Substitutions in a nanobody against a NUDIX domain-containing protein

The target is a NUDIX domain-containing protein from Propionibacteriales, possibly a single domain of it: MTNPKERAVAITIDDGQLLVILRRKDGRSYAVLPGGGIEPGESPREAVVRELREETHLEGHIERELWTIRHQDRRAHYFLVSVERSRLVLGDPEASSQSSSNVYQPTWVDTARVDDINLQPEELRSRLRELL

The starting nanobody, numbered sequentially along its chain, is: QVQLQESGGGLVQAGGSLRLSCAASGSIFRSYFTDWDRQAPGKQRELVATIFGSGRTDYADSVKGRFTISRDNAKNTVYLQMNSLKPEDTAVYYCNAVLTLRGTRATLYWGQGTQVTVSS

Folding the sequences together gives this model.
């Protein structure tokens, strides 16, 4: 169940900050956006909301589909997503590091600093800069 | 607003030592981790060391055995002790931290950087 030719990815911006997942894995430090593979019978819109909830514990509301980025034999559908509780600090991402060799940390990052977090995939960066 | 301020950089000869400090201002409710990164001119930013809220530490292979990251919770300060410095360690060193203040969400903050120059 791990060949996700179709992925859904959330761009969640609130109060000048972008929601990311900071990763440290096998000596690498990078960031990704919340998201993941689309399950059988699931629309891309359903997938992005589910992945956001699973990874960050936030309930997202899709504002619009932005674009699709192709990576060889894979497609990623990008959605602009809002969250209800971020202004009231009720939707604070509380996921903590789970293991000493594999860090998975939901975090809000100032949009002015997105070039400083090694955001992956690299093809996303230019499109994201135009949006920001 | 949290501000992270690095200090302790400077010029040192190869084989020497420096201790960097990263002092956090503000009423910190929880610290998830603090990193030291570095960036040499024309190169990409590189993670050097991490200290987690649990006290666990991780290091880049290039600095293991030479650098030690530590934390003084009473001073809200994270340190990077750098021993056996090499010219390849020359860079601007940045601290960054994931933390919360009262009534805020987990957020990544950065310092302004401190220059370390290691002469041969």

All structures and binding outcomes here are computer predictions, not measurements.

Trial 1 applies T104H+T107R to the parent, meaning the best design so far, which here is the starting nanobody. Both positions are in CDR3. Binder T104 has no steady target contact, while binder T107 only grazes target Q17, T107 and W108. The predicted effect is negative. The variant has no reliable binding pose, so its contacts cannot be read. Larger side chains may disturb the loop, but either substitution could be responsible.

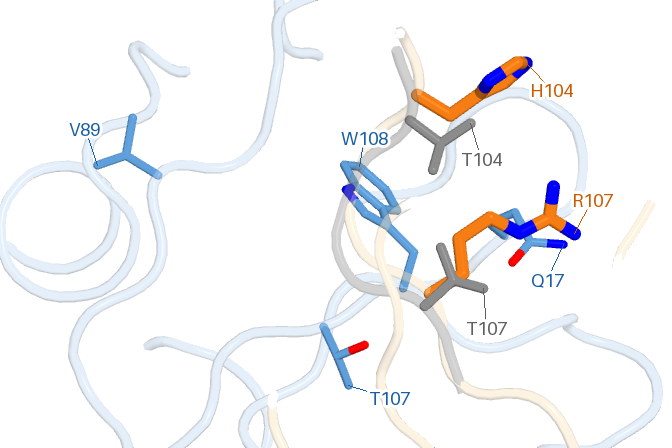
T104H+T107R is shown near target Q17, V89, T107 and W108, with old side chains in gray, new ones in orange and target residues in blue. In every panel, a dashed line is a polar contact in that particular model; the discussion ignores those that don't recur across predictions.

Trial 2 makes V98K+L108F, also in CDR3. Binder V98 rests against target T107. Binder L108 lies against target V109 and forms a backbone-to-backbone hydrogen bond with target W108. The pair is predicted to be deleterious, and no dependable pose emerges. Lysine brings a charge to a small nonpolar contact and phenylalanine adds a rigid ring, so either might fit poorly.

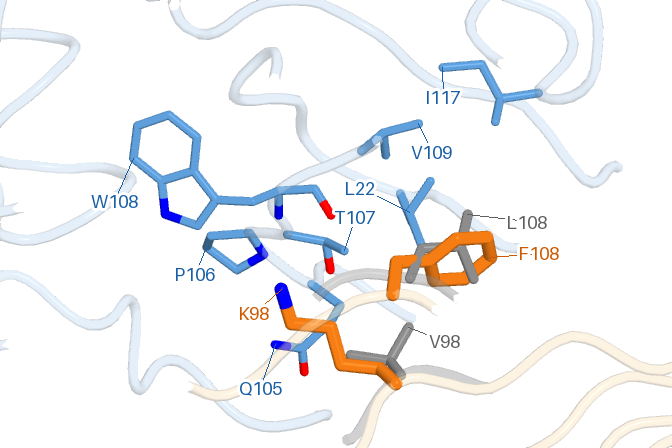
V98K+L108F is overlaid on the parent's pose, with target L22, Q105, T107, W108 and V109.

Trial 3 tests R30H+L108F. Binder R30, in CDR1, just brushes target E94, and L108 has its contacts with target W108 and V109. The predicted effect is again negative, with the binder's placement uncertain. Two unfavorable variants now share L108F, which casts suspicion on the ring, although neither tests it alone.

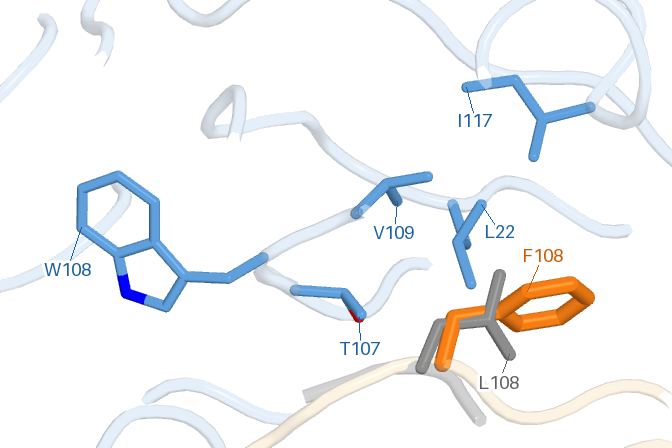
L108F is shown beside target L22, T107, W108, V109 and I117.

Trial 4 combines D58S+R105Q. Binder D58, in CDR2, makes only marginal contact with target S100. Binder R105, in CDR3, forms a salt bridge with target D14, hydrogen bonds to the D14 backbone and to Q17, and lies against W108. This combination is predicted to be deleterious and leaves the pose unresolved. Neutral glutamine cannot form the salt bridge, a plausible cause, though D58S may contribute too.

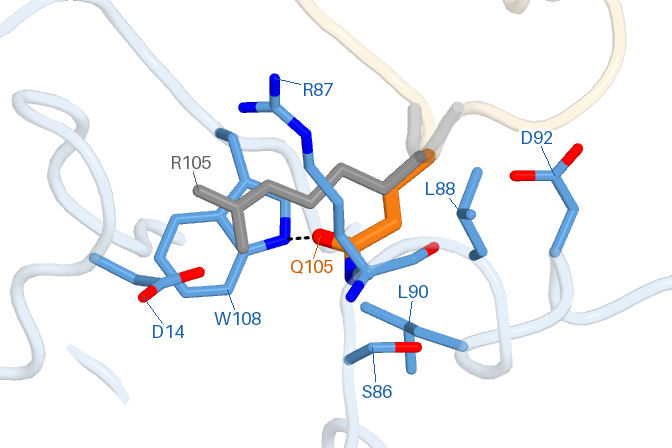
R105Q is shown with target D14, L88, L90, D92 and W108.

Trial 5 makes L108D alone, replacing the binder leucine that meets the backbone of target W108 and the side chain of V109. The predicted effect is negative, and no trustworthy pose is found. Aspartate can in principle make the same backbone hydrogen bond, so the side chain is the likely problem: a carboxylate is costly to bury against valine. With the phenylalanine variants, this suggests a site suited to a medium-sized aliphatic residue.

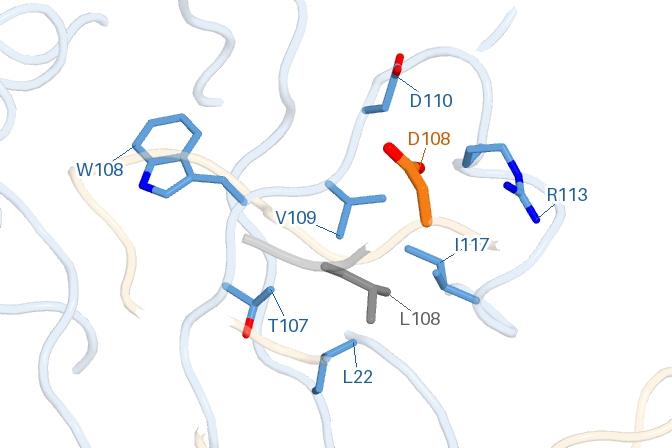
L108D is overlaid on the parent's pose, with target L22, W108, V109, D110 and I117.

Trial 6 makes R105K, changing only the binder arginine that engages target D14, Q17 and W108. The substitution is predicted to be deleterious, with no well-defined pose. Lysine retains the positive charge, so charge alone seems insufficient. Arginine's flat guanidinium group can donate several hydrogen bonds while lying against an aromatic ring, a combination that neither lysine nor glutamine fully reproduces.

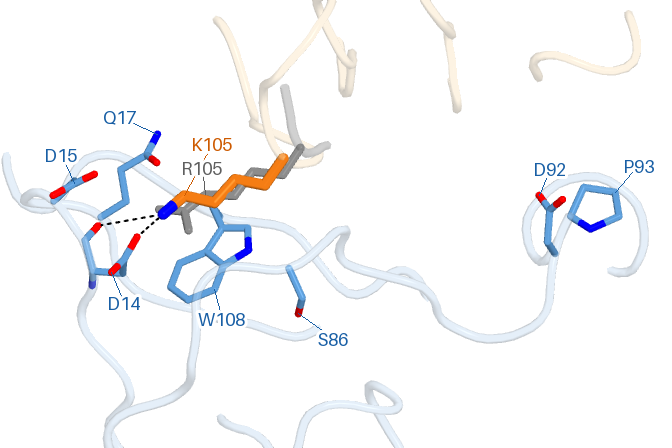
R105K is shown with target D14, D15, Q17 and W108.

Trial 7 introduces T50H+D58A in CDR2. Binder T50 lightly touches target R24, and D58 lightly touches target S100. The predicted effect is negative, and the variant's position on the target is unclear. Such faint contacts do not explain the result. Histidine might crowd R24, or losing a nearby negative charge might matter.

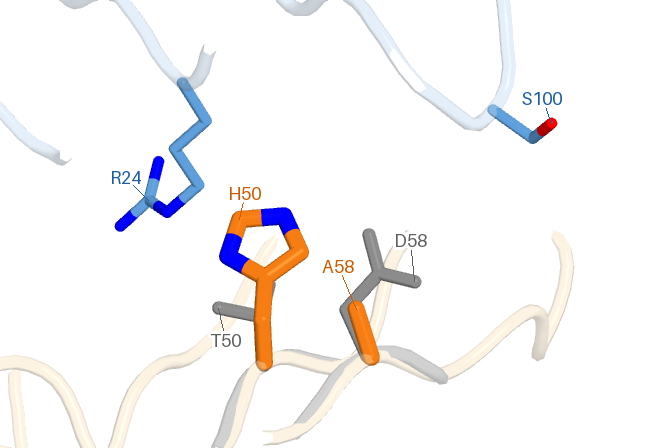
T50H+D58A is overlaid on the parent's pose, with target R24 and S100.

Trial 8 pairs F33L+D58Y. Binder F33, in CDR1, sits against target R24 and Q105, while D58 is at the edge of target S100. Together they are predicted to be deleterious, and no convincing pose results. Leucine is hydrophobic but lacks the flat face that phenylalanine offers to these long side chains. That could be the cause, as could the bulky tyrosine at 58.

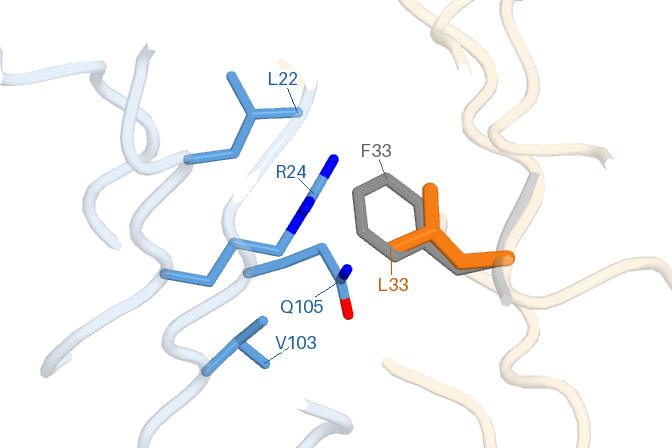
F33L is overlaid on the parent's pose, with target L22, R24, V103 and Q105.

Trial 9 makes F33D by itself, at the same contact with target R24 and Q105. Its predicted effect is negative, again without a settled pose. Although an aspartate could in principle pair with R24, the result suggests that the ring's surface is worth more here than a complementary charge.

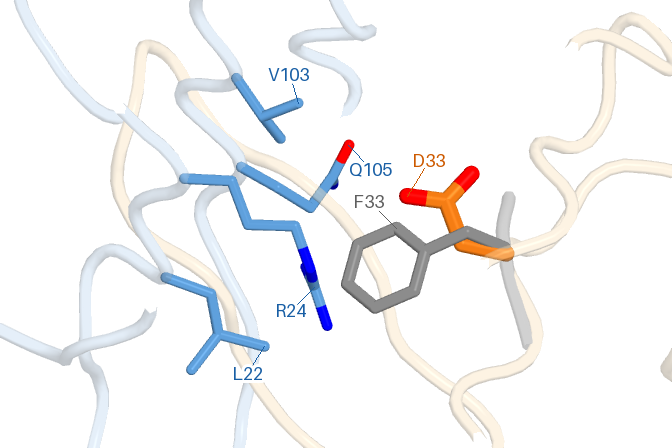
F33D is overlaid on the parent's pose, with target L22, R24, V103 and Q105.

Trial 10 makes A106P in CDR3, where binder A106 shares a backbone hydrogen bond with target W108. The substitution is predicted to be beneficial, and this variant becomes the parent. Binder P106 keeps that bond and adds contact with target L90, while binder F33 gains contact with target L22. Proline has no backbone NH to donate, but its carbonyl can still accept a hydrogen bond. Its ring probably helps by adding nonpolar surface and holding the loop in a suitable shape.

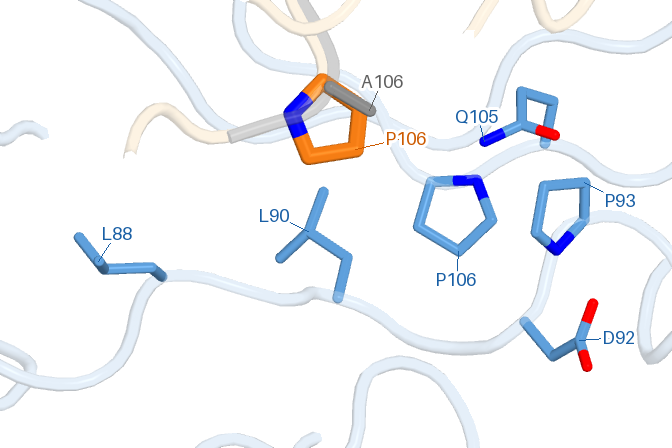
A106P is shown with target L88, L90, D92, P93, Q105 and P106.

Trial 11 adds R56S+T104G to the parent carrying A106P. Binder R56, in CDR2, leans on target S100, and T104 has no steady contact. The predicted effect is positive, so both substitutions are carried forward. S56 only skims target Q98, and G104 still has no lasting contact, but the neighbors rearrange. Binder T50 gains a hydrogen bond to target R24, framework residue L47 trades target S29 for R24, and F52 reaches target S99. Binder F33 loses contact with target L22 and R24. A smaller residue at 56 may let CDR2 settle, or glycine may ease the CDR3 turn. The trial cannot separate these explanations.

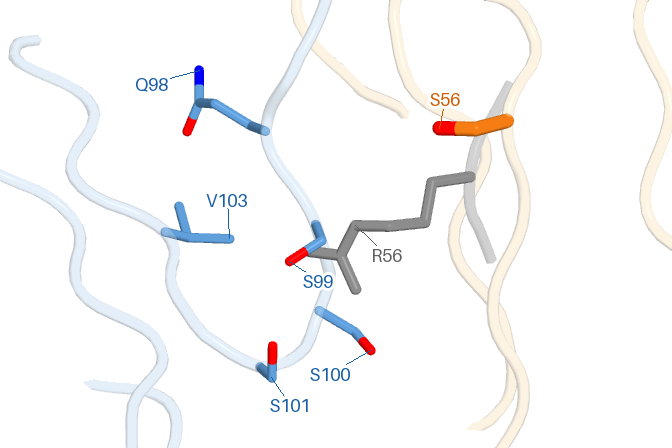
R56S is shown with target Q98, S99, S100, S101 and V103.

Trial 12 tries V98F+T107S. In the current parent, binder V98 contacts target Q105, and binder T107 makes a hydrogen bond involving the backbone with target T107. The pair is predicted to be strongly deleterious, and no reliable pose remains. Phenylalanine may be too large for the space at 98, or serine may lose the support that a branched side chain gives an extended backbone. Both variants at 98 enlarge the valine, but each comes with a second substitution.

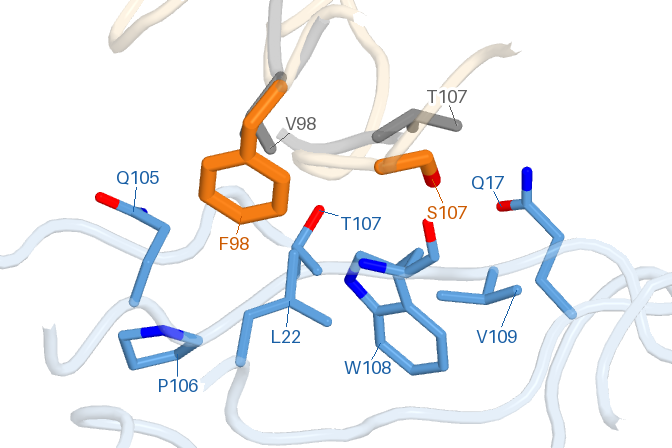
V98F+T107S is overlaid on the parent's pose, with target Q17, L22, Q105, T107 and W108.

Trial 13 makes F33S, where the binder's ring now rests on target V103 and Q105. The predicted effect is large and negative. S33 keeps no steady contact, the pose shifts, and binder F52 loses its contact with target S100. Along with the aspartate and leucine variants, this suggests that the ring helps seat the whole binder.

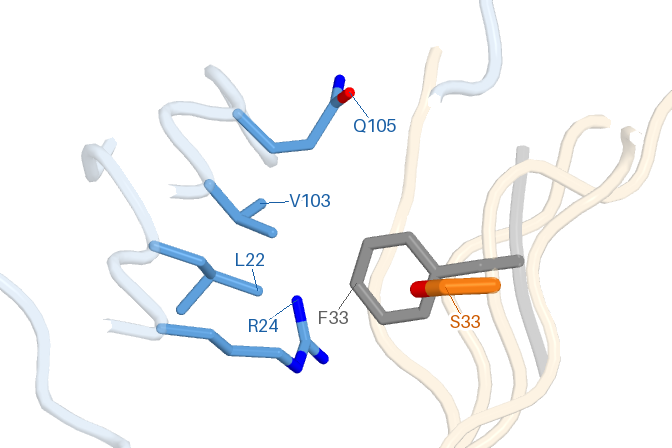
F33S is shown with target L22, R24, V103 and Q105.

Trial 14 makes D35K+S54Y. Binder D35, at the end of CDR1, forms a salt bridge with target R24, and S54, in CDR2, scarcely reaches target S96. The pair is predicted to be beneficial and joins the parent. K35 has only slight contact with R24, which now forms a salt bridge with binder D58. Y54 hydrogen bonds to the backbone of target Q98, while binder F33 loses contact with target V103. Tyrosine's longer reach could explain the gain, as could the change in R24's partner, and neither substitution can be credited alone.

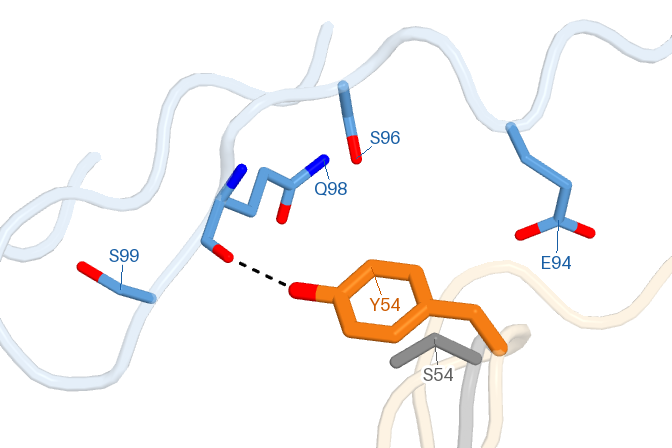
S54Y is shown with target E94, S96, Q98 and S99.

Trial 15 applies F29Y+K35D. Binder F29, in CDR1, has no steady target contact, and K35 only brushes target R24. The predicted effect is strongly negative, so the parent stays. Y29 also makes no steady contact, while D35 restores the salt bridge with R24. These contacts do not explain the decline. R24 may be better paired with binder D58, in keeping with trial 14, but tyrosine could instead be disturbing CDR1. An added salt bridge does not guarantee a better prediction.

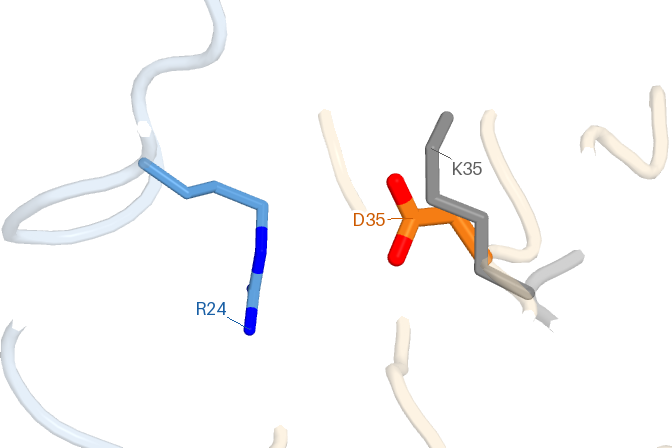
K35D is shown with target R24.

The best design comes from trial 14 and carries D35K+S54Y+R56S+T104G+A106P. It is predicted to bind far better than the starting nanobody, though its modelled interface is only moderately certain. Its sequence is: QVQLQESGGGLVQAGGSLRLSCAASGSIFRSYFTKWDRQAPGKQRELVATIFGYGSTDYADSVKGRFTISRDNAKNTVYLQMNSLKPEDTAVYYCNAVLTLRGGRPTLYWGQGTQVTVSS

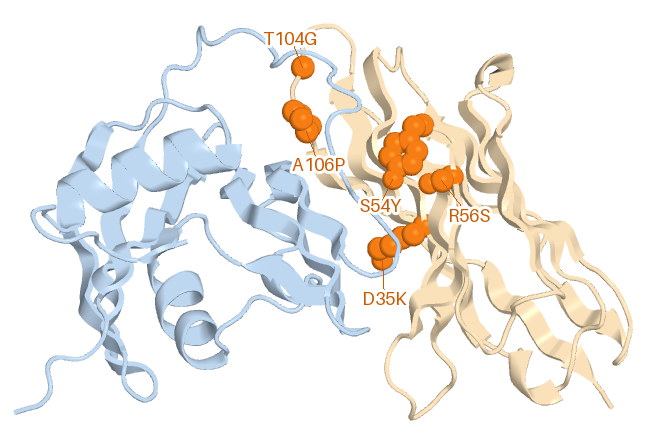
The final complex is shown with the target in pale blue, the binder in pale orange and the side chains that differ from the start as orange spheres.

The predictions favor a binder whose CDR3 runs along the target strand containing T107, W108 and V109, held by backbone hydrogen bonds from binder positions 106 to 108. They favor arginine at 105 for target D14, Q17 and W108, proline at 106, and leucine at 108 against target L22 and V109. The proline's contact with target L90 does not persist in the final model, so loop shape may be its more lasting contribution. Framework W110, never varied, covers target V109, R113, D116 and I117.

Elsewhere, the predictions favor phenylalanine at 33, which meets target Q105 together with binder Y32 and V98. Target R24 is held by a nonpolar contact from binder L47, a hydrogen bond from T50 and a salt bridge from D58. Binder F52 and Y54 engage the target loop around Q98, and R30 pairs with target D92. Lysine at 35 with tyrosine at 54, and serine at 56 with glycine at 104, are supported only as pairs.

The clearest things to avoid, on these predictions, are small polar or acidic residues at 33, lysine in place of arginine at 105, and an acid at 108. Weaker evidence, from paired substitutions, counts against larger residues at 50, 98 and 108, replacing T107 or D58, and returning to aspartate at 35.